# Antibody substitutions at the surface of a KTSC domain

The target was a KTSC domain-containing protein from Lentisphaerota bacterium.

Target sequence: MHPVESSLIAKAGYDAETQTLAIQLVNSSDVYNYQGVPQDIYDGFLAAESKGSYYVSTIKAKYPALKSE

Starting Fv, with heavy (HC) and light (LC) chains each numbered sequentially: VH: QVQLVQSGAEVKKPGASVKVSCKASGYEVQYAWINWVRQAPGQGLEWMGNIGLYNGKTNYNEKFKNRVTMTRDTSTSTVYMELSSLRSEDTAVYYCARVWADSLGYWGQGTLVTVSS VL: DIVMTQSPDSLAVSLGERATINCKSSQSLYRSDYGKNGLTWYQQKPGQPPKLLIYWASTRASGVPDRFSGSGSGTDFTLTISSLQAEDVAVYYCQNLDPSSRTFGGGTKVEIK

Co-folded model of the target and the binder:
């Protein structure tokens, strides 16, 4: 997990072997582990003009998540 | 540390073109989006467009769409804004700015472009 | 395009007094994807580039003093300086964050009375 320059997302991490994208939102201790996220979707997230908008429309809306803790 | 360093002042004649550079550095600079904003003397701020350093995608303000071109060089983390068919009303300070939290969080020092006959 | 209208154009305030700057947008700035309003405030001191002050309507940027606050929603937004200091003499700009517009307000010049 590493910091993200976003007003919505505090940290993100990606594991290509498991295709798991971890997202921690600002002002939350919860981590959402999105399953089956391809590398090109993660690359798109990193390159997005708005990471928050990309997250909501492309990640949150399309991939199932497992909540940690 | 995020920094944006712009090229120096330019004096141009009407009808010419100008190309202003903005060298970006800092945390995850390869993924940065760089915006261009200009300010005529004594006037407000005007958004011109932006470019993504990673993918080279551009969005232009409709007002400038036919005269502005933004490009980037990934090897030097530098973006360029070229404005063609210059007129006297294009006299302004041109700023590059890096996006942070969807806002313009980091600004270059500005580049004065003077268009005079 | 979303039109951003700031008022007043200029404002003279005594040191230690409250300064209030308004920004109205021609369309709602609420972003459902964020649950927040896409409105940013910048401060520009003479001879300097603009500086990010308040983002997403009400969140202060790092290093911005507590006397600065942003409020409002939808189409009506306010920047408040609770106790004006000499270093607060500047022009203040609002900007909408809509990807299709990204227009600035006309600016409000704040001076010491």
């Amino acid at each position: 997990m590493h910091p993200v320059e976003s007003s919505l997302i505090a940290k993100a991490g990606y594991d290509a072997e498991t295709q798991t994208l971890a997202i921690q939102l600002v002002n939350s201790s919860d981590v959402y582990n999105y399953q089956g996220v391809p590398q090109d979707i993660y690359d798109g997230f990193l390159a997005a003009e708005s990471k928050g908008s990309y997250y909501v429309s492309t990640i949150k809306a399309k991939y199932p998540a497992l909540k940690s803790e | 540390q995020v920094q944006l360093v712009q090229s120096g002042a330019e004096v141009k004649k009407p009808g010419a073109s100008v190309k202003v550079s903005c060298k970006a550095s800092g945390y995850e600079v390869q993924y940065a989006w760089i915006n261009w904003v200009r300010q005529a003397p004594g006037q407000g701020l005007e958004w011109m467009g932006n470019i993504g350093l990673y993918n080279g995608k551009t969005n232009y303000n409709e007002k400038f769409k036919n005269r502005v071109t933004m490009t980037r060089d990934t090897s030097t983390s530098t973006v360029y804004m070229e404005l063609s068919s210059l007129r006297s009303e294009d006299t302004a300070v041109y700023y590059c700015a890096r996006v942070w939290a969807d806002s313009l969080g980091y600004w270059g020092q500005g580049t004065l472009v003077t268009v005079s006959s | 395009d979303i039109v951003m209208t700031q008022s007043p154009d200029s404002l003279a305030v005594s040191l230690g007094e409250r300064a209030t700057i308004n920004c109205k947008s021609s369309q709602s700035l609420y972003r459902s994807d964020y649950g927040k309003n896409g409105l940013t405030w910048y401060q520009q001191k003479p001879g300097q580039p603009p500086k990010l002050l308040i983002y997403w309507a009400s969140t202060r940027a790092s290093g911005v003093p507590d006397r600065f606050s942003g409020s409002g929603s939808g189409t009506d937004f306010t920047l408040t300086i609770s106790s004006l200091q000499a270093e607060d003499v500047a022009v203040y700009y609002c900007q909408n964050l809509d990807p299709s517009s990204r227009t600035f307000g006309g600016g409000t010049k704040v001076e010491i009375k």

All structures and binding outcomes described here were predicted by a model rather than measured.

## HC CDR3 and LC CDR1

The first variant was HC R98H + HC D102T + LC Y34N. HC R98 had formed a salt bridge with target E5, and HC D102 a hydrogen bond with target S50. LC Y34 had packed against target L8, G52 and S53 and hydrogen-bonded to S50 and the S53 backbone. The combination was computed to be strongly unfavorable relative to the starting design, which remained the incumbent. No reliable binding geometry emerged, and the loss could not be assigned to any one substitution.

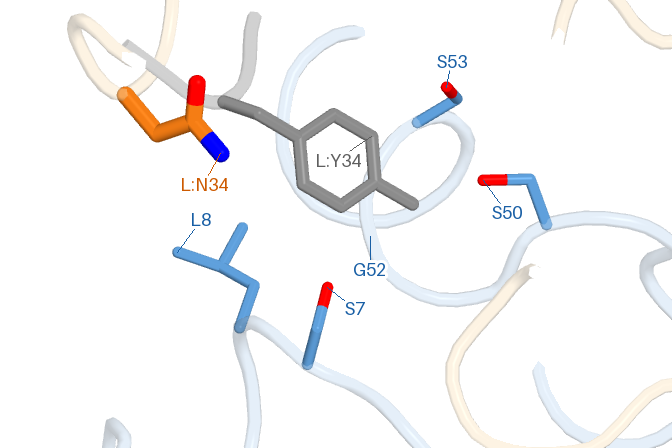
LC Y34N overlaid on the earlier pose near target S7, L8, S50, G52 and S53, with the old side chain gray, the new one orange and target residues blue. Dashes in these pictures mark polar contacts in a single prediction; some don't hold up in repeat predictions, and the text doesn't count them.

HC D102S replaced only the aspartate bonded to target S50. It too was computed to be strongly unfavorable, and the complex could not be placed with confidence. Serine can hydrogen-bond, but probably lacked the reach or charge needed here.

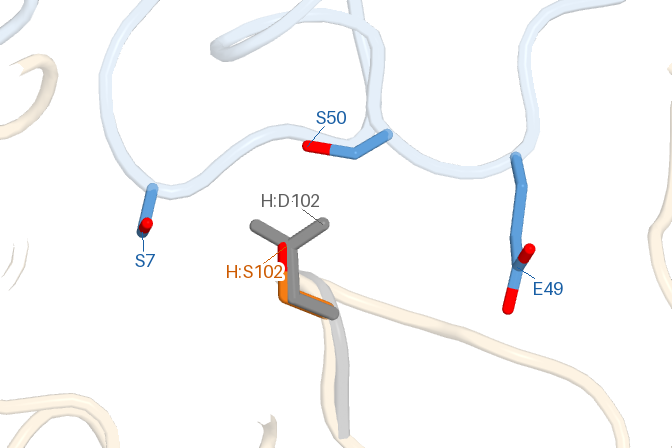
HC D102S overlaid on the earlier pose, with target S7, E49 and S50.

LC R31N shortened a CDR1 side chain that had hydrogen-bonded to target S53. The computed effect was neutral, so the incumbent stayed. Asparagine kept no persistent contact, and LC D33 also lost its bond to S53, suggesting that these bonds contributed little.

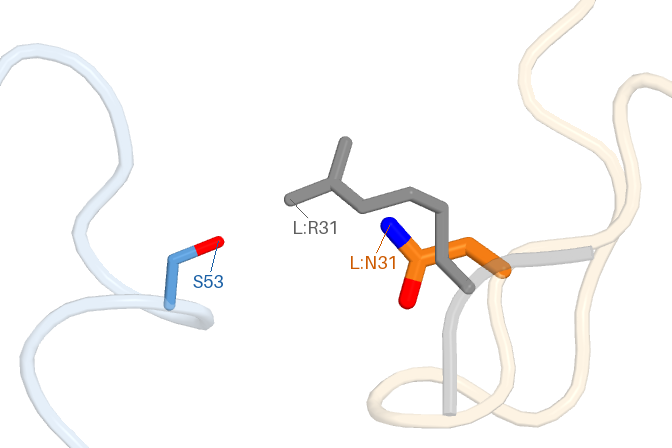
LC R31N beside target S53.

HC D102Y put an aromatic ring in place of the aspartate at target S50. This variant was computed to be strongly unfavorable and yielded no dependable pose. Since both a small and a large hydroxyl-bearing residue had fared badly, the carboxylate itself was probably important.

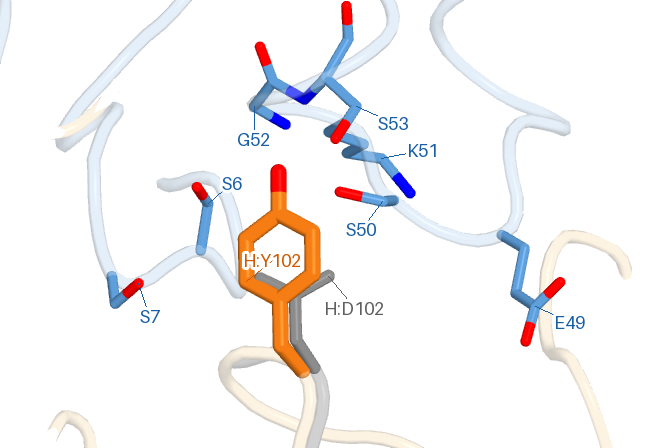
HC D102Y overlaid on the earlier pose, with target S6, S7 and E49 through S53.

LC R31K kept the positive charge of the arginine that had bonded to target S53. It was computed to be neutral and was not retained. Lysine made no lasting contact, again implying that this position bore little of the load.

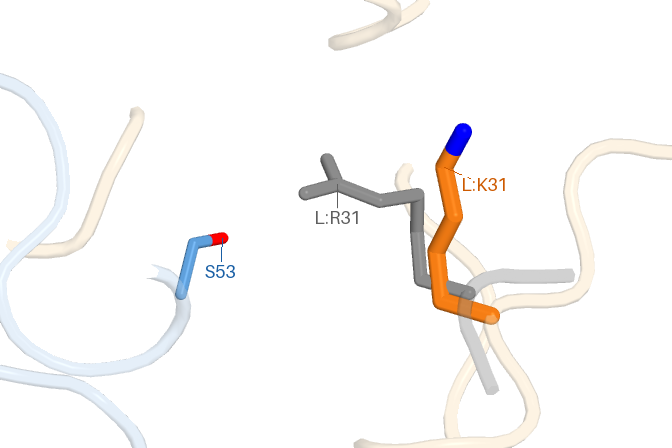
LC R31K beside target S53.

## The CDR1 loops and HC CDR2

HC E28A removed a CDR1 glutamate that had only grazed target H2. The prediction was essentially unchanged, leaving the incumbent in place. Alanine had no steady contact, and HC W33 stopped packing against target A48. Position 28 was probably too peripheral to matter.

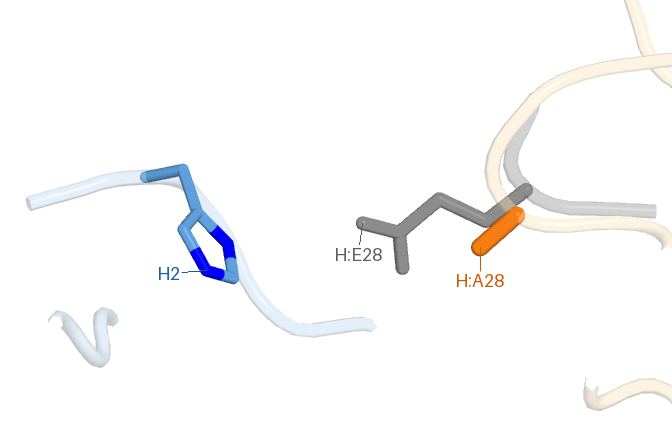
HC E28A near target H2.

LC Y34L exchanged the tyrosine touching target L8, S50, G52 and S53 for an aliphatic residue. It was computed to be neutral and was set aside. Leucine packed only against G52. HC A101 and D102 gained packing against target S6 and S50, respectively, while HC W33 lost A48. The tyrosine's hydrogen bonds thus appeared dispensable, or were offset by these shifts.

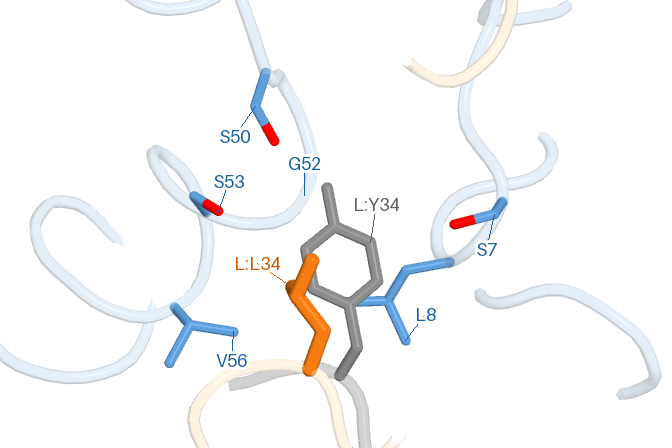
LC Y34L with target S7, L8, S50, G52, S53 and V56.

HC Y54H altered the CDR2 ring that had rested on helical target A47. The substitution was computed to be unfavorable, with no trustworthy pose to inspect. A more polar ring may have been a poor partner for alanine's methyl group.

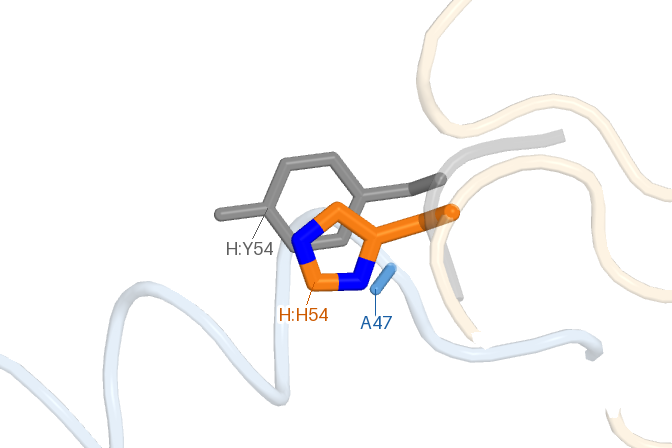
HC Y54H near target A47.

HC Y31M + HC A101Q + LC Y34T changed residues that had packed against target L46, S7 and the L8/G52/S53 patch, respectively. Together they were computed to be unfavorable, and the starting design remained the incumbent. The binding geometry was uncertain, so contacts could not explain the loss or single out a substitution.

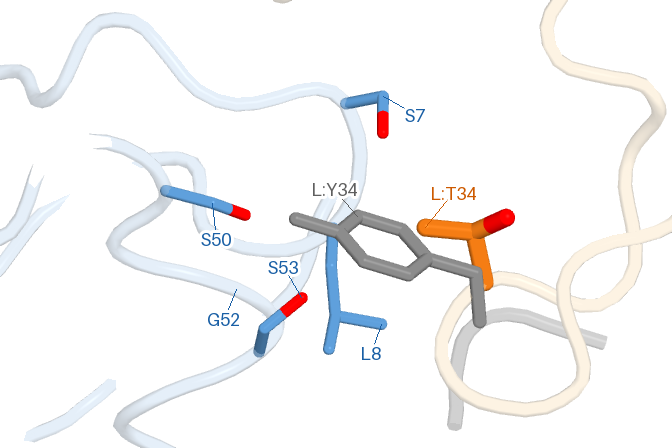
LC Y34T with target S7, L8, S50, G52 and S53.

## HC CDR3 and the light chain

HC A101K lengthened a CDR3 residue that had packed against target S7. It was computed to be favorable and became the incumbent. The lysine's backbone hydrogen-bonded to target E5 and S7, and the residue also bonded to the S6 backbone. HC D102 gained a bond to S7, and LC Y34 packed against that serine. Meanwhile, HC R98 lost its salt bridge to target E5 and LC D33 its bond to target S53. The gain likely came from closer pairing of CDR3 with the target's E5–S7 loop, since the lysine itself formed no salt bridge.

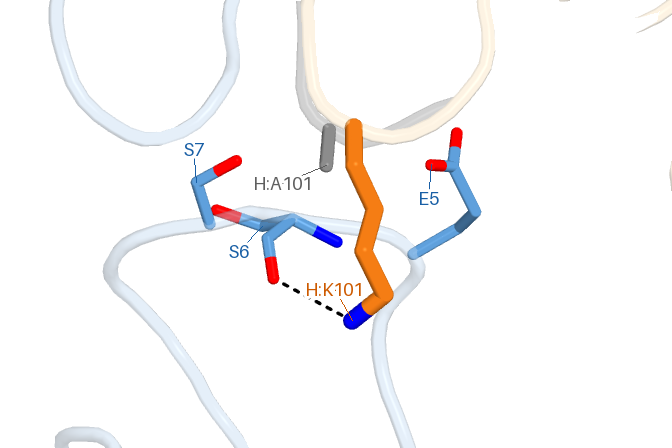
HC A101K with target E5, S6 and S7.

On that background, LC R102F replaced the CDR3 arginine that had formed a salt bridge with target E49. The variant was computed to be unfavorable and was dropped. Phenylalanine only brushed E49, and HC K101 lost its bonds to target E5 and S6. Leaving the glutamate without its positive partner may have loosened the wider interface.

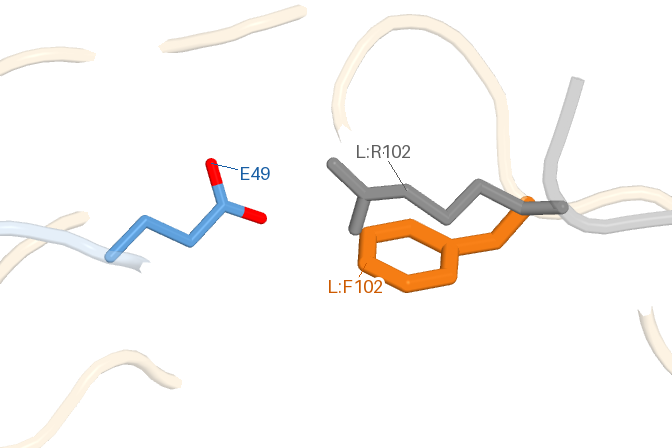
LC R102F beside target E49.

LC Y34H replaced a tyrosine that, in the incumbent, had packed against target S7, L8 and G52 and bonded to S50 and S53. This substitution was computed to be favorable and joined HC A101K in the new incumbent. Histidine packed against G52 and S53, while LC D33 regained its bond to S53 and packed against it. HC K101 traded its bonds to target S6 and S7 for packing on S6, and HC D102 lost its S7 bond. A compact ring may have seated the loop better on this helical patch, although the mixed contact changes did not clearly explain the gain.

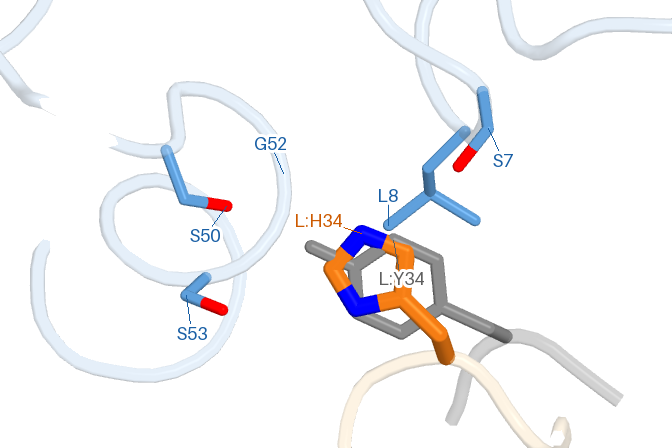
LC Y34H with target S7, L8, S50, G52 and S53.

LC Y55F removed the hydroxyl from a framework tyrosine that by then made only glancing contact with target S7. The computed outcome was neutral, and the incumbent stood. Phenylalanine touched S7 just as lightly, so the hydroxyl apparently added little.

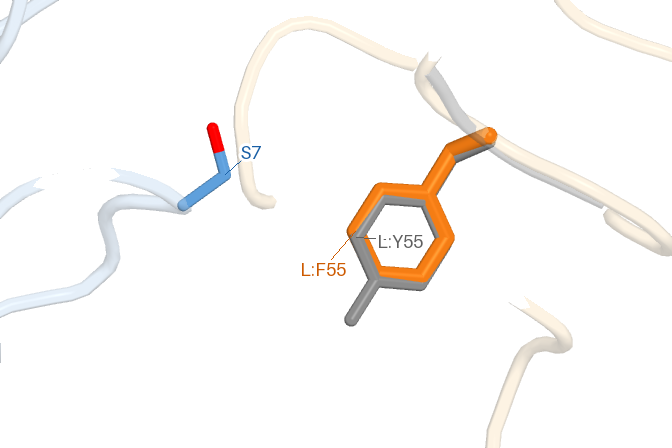
LC Y55F near target S7.

## HC CDR1 and CDR2

HC Y27R replaced a CDR1 tyrosine that had hydrogen-bonded to the backbone of target P3. It was computed to be neutral and was not carried forward. Arginine formed a salt bridge with target E5 instead, perhaps exchanging one modest interaction for another.

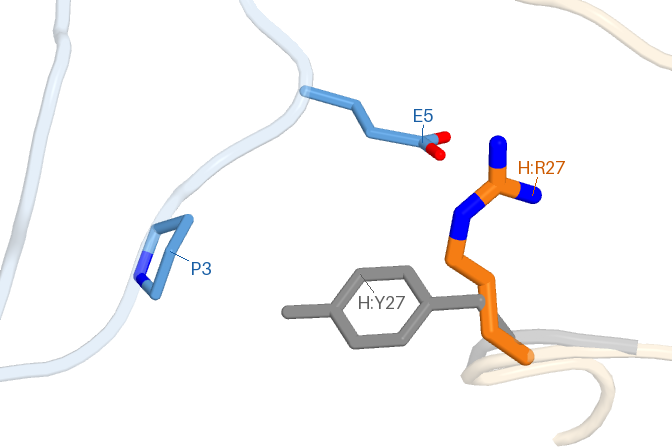
HC Y27R with target P3 and E5.

HC Y31F took the hydroxyl off the ring that had packed against target L46. No appreciable change was computed, so the tyrosine stayed. Phenylalanine preserved the packing, suggesting that this contact relied on nonpolar surface.

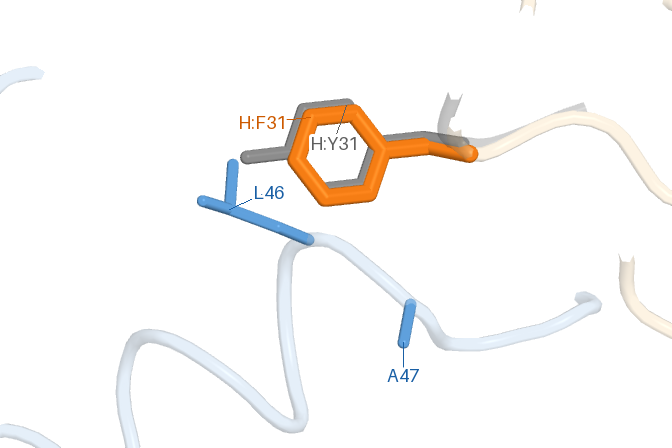
HC Y31F with target L46 and A47.

HC Y27W + HC Y31E + HC Y54L replaced the tyrosines that had contacted target P3, L46 and A47, respectively. The combination was computed to be favorable and became the incumbent. HC W27 packed against target E5. HC E31 kept the L46 contact and added a salt bridge to target K51, while HC L54 covered both L46 and A47. HC N55 also reached A47, and HC K101 recovered its bonds to target S6 and S7. Charge pairing beside broader nonpolar packing plausibly helped, but no variant isolated any of these substitutions.

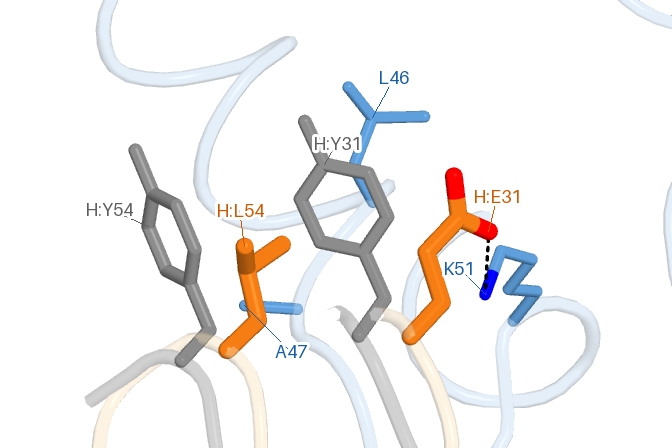
HC Y31E and HC Y54L with target L46, A47 and K51.

## The interface as a whole

The best design carried HC Y27W + HC Y31E + HC Y54L + HC A101K + LC Y34H. It was computed to be much more favorable than the starting design, with a confidently predicted interface.

Final sequences: VH: QVQLVQSGAEVKKPGASVKVSCKASGWEVQEAWINWVRQAPGQGLEWMGNIGLLNGKTNYNEKFKNRVTMTRDTSTSTVYMELSSLRSEDTAVYYCARVWKDSLGYWGQGTLVTVSS VL: DIVMTQSPDSLAVSLGERATINCKSSQSLYRSDHGKNGLTWYQQKPGQPPKLLIYWASTRASGVPDRFSGSGSGTDFTLTISSLQAEDVAVYYCQNLDPSSRTFGGGTKVEIK

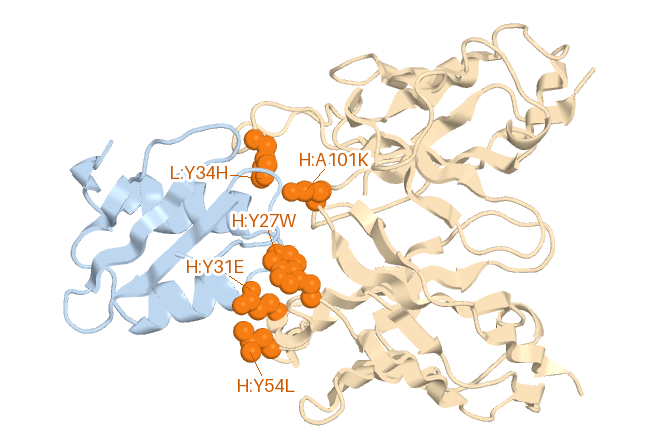
The final complex, with the target pale blue, the binder pale orange and side chains that differ from the start shown as orange spheres.

The predictions favored a binder that gripped the target's E5–S7 loop and its L46–S53 stretch together. The clearest preferences were aspartate at HC 102 for target S50, arginine at LC 102 for target E49, lysine at HC 101 along target E5–S7, and histidine at LC 34 against target G52 and S53. Nonpolar packing on target L46 and A47 from HC 54, an acid at HC 31 near target K51, and tryptophan at HC 27 on target E5 were supported only as a group.

HC W33, N50 and W100 and LC D33 and W56 also contacted the target but were never varied. HC 28, LC 31 and LC 55 tolerated the substitutions tried, without predicted benefit. The predictions argued against replacing the HC 102 carboxylate, facing target E49 with a nonpolar ring, or putting histidine at HC 54 over target A47.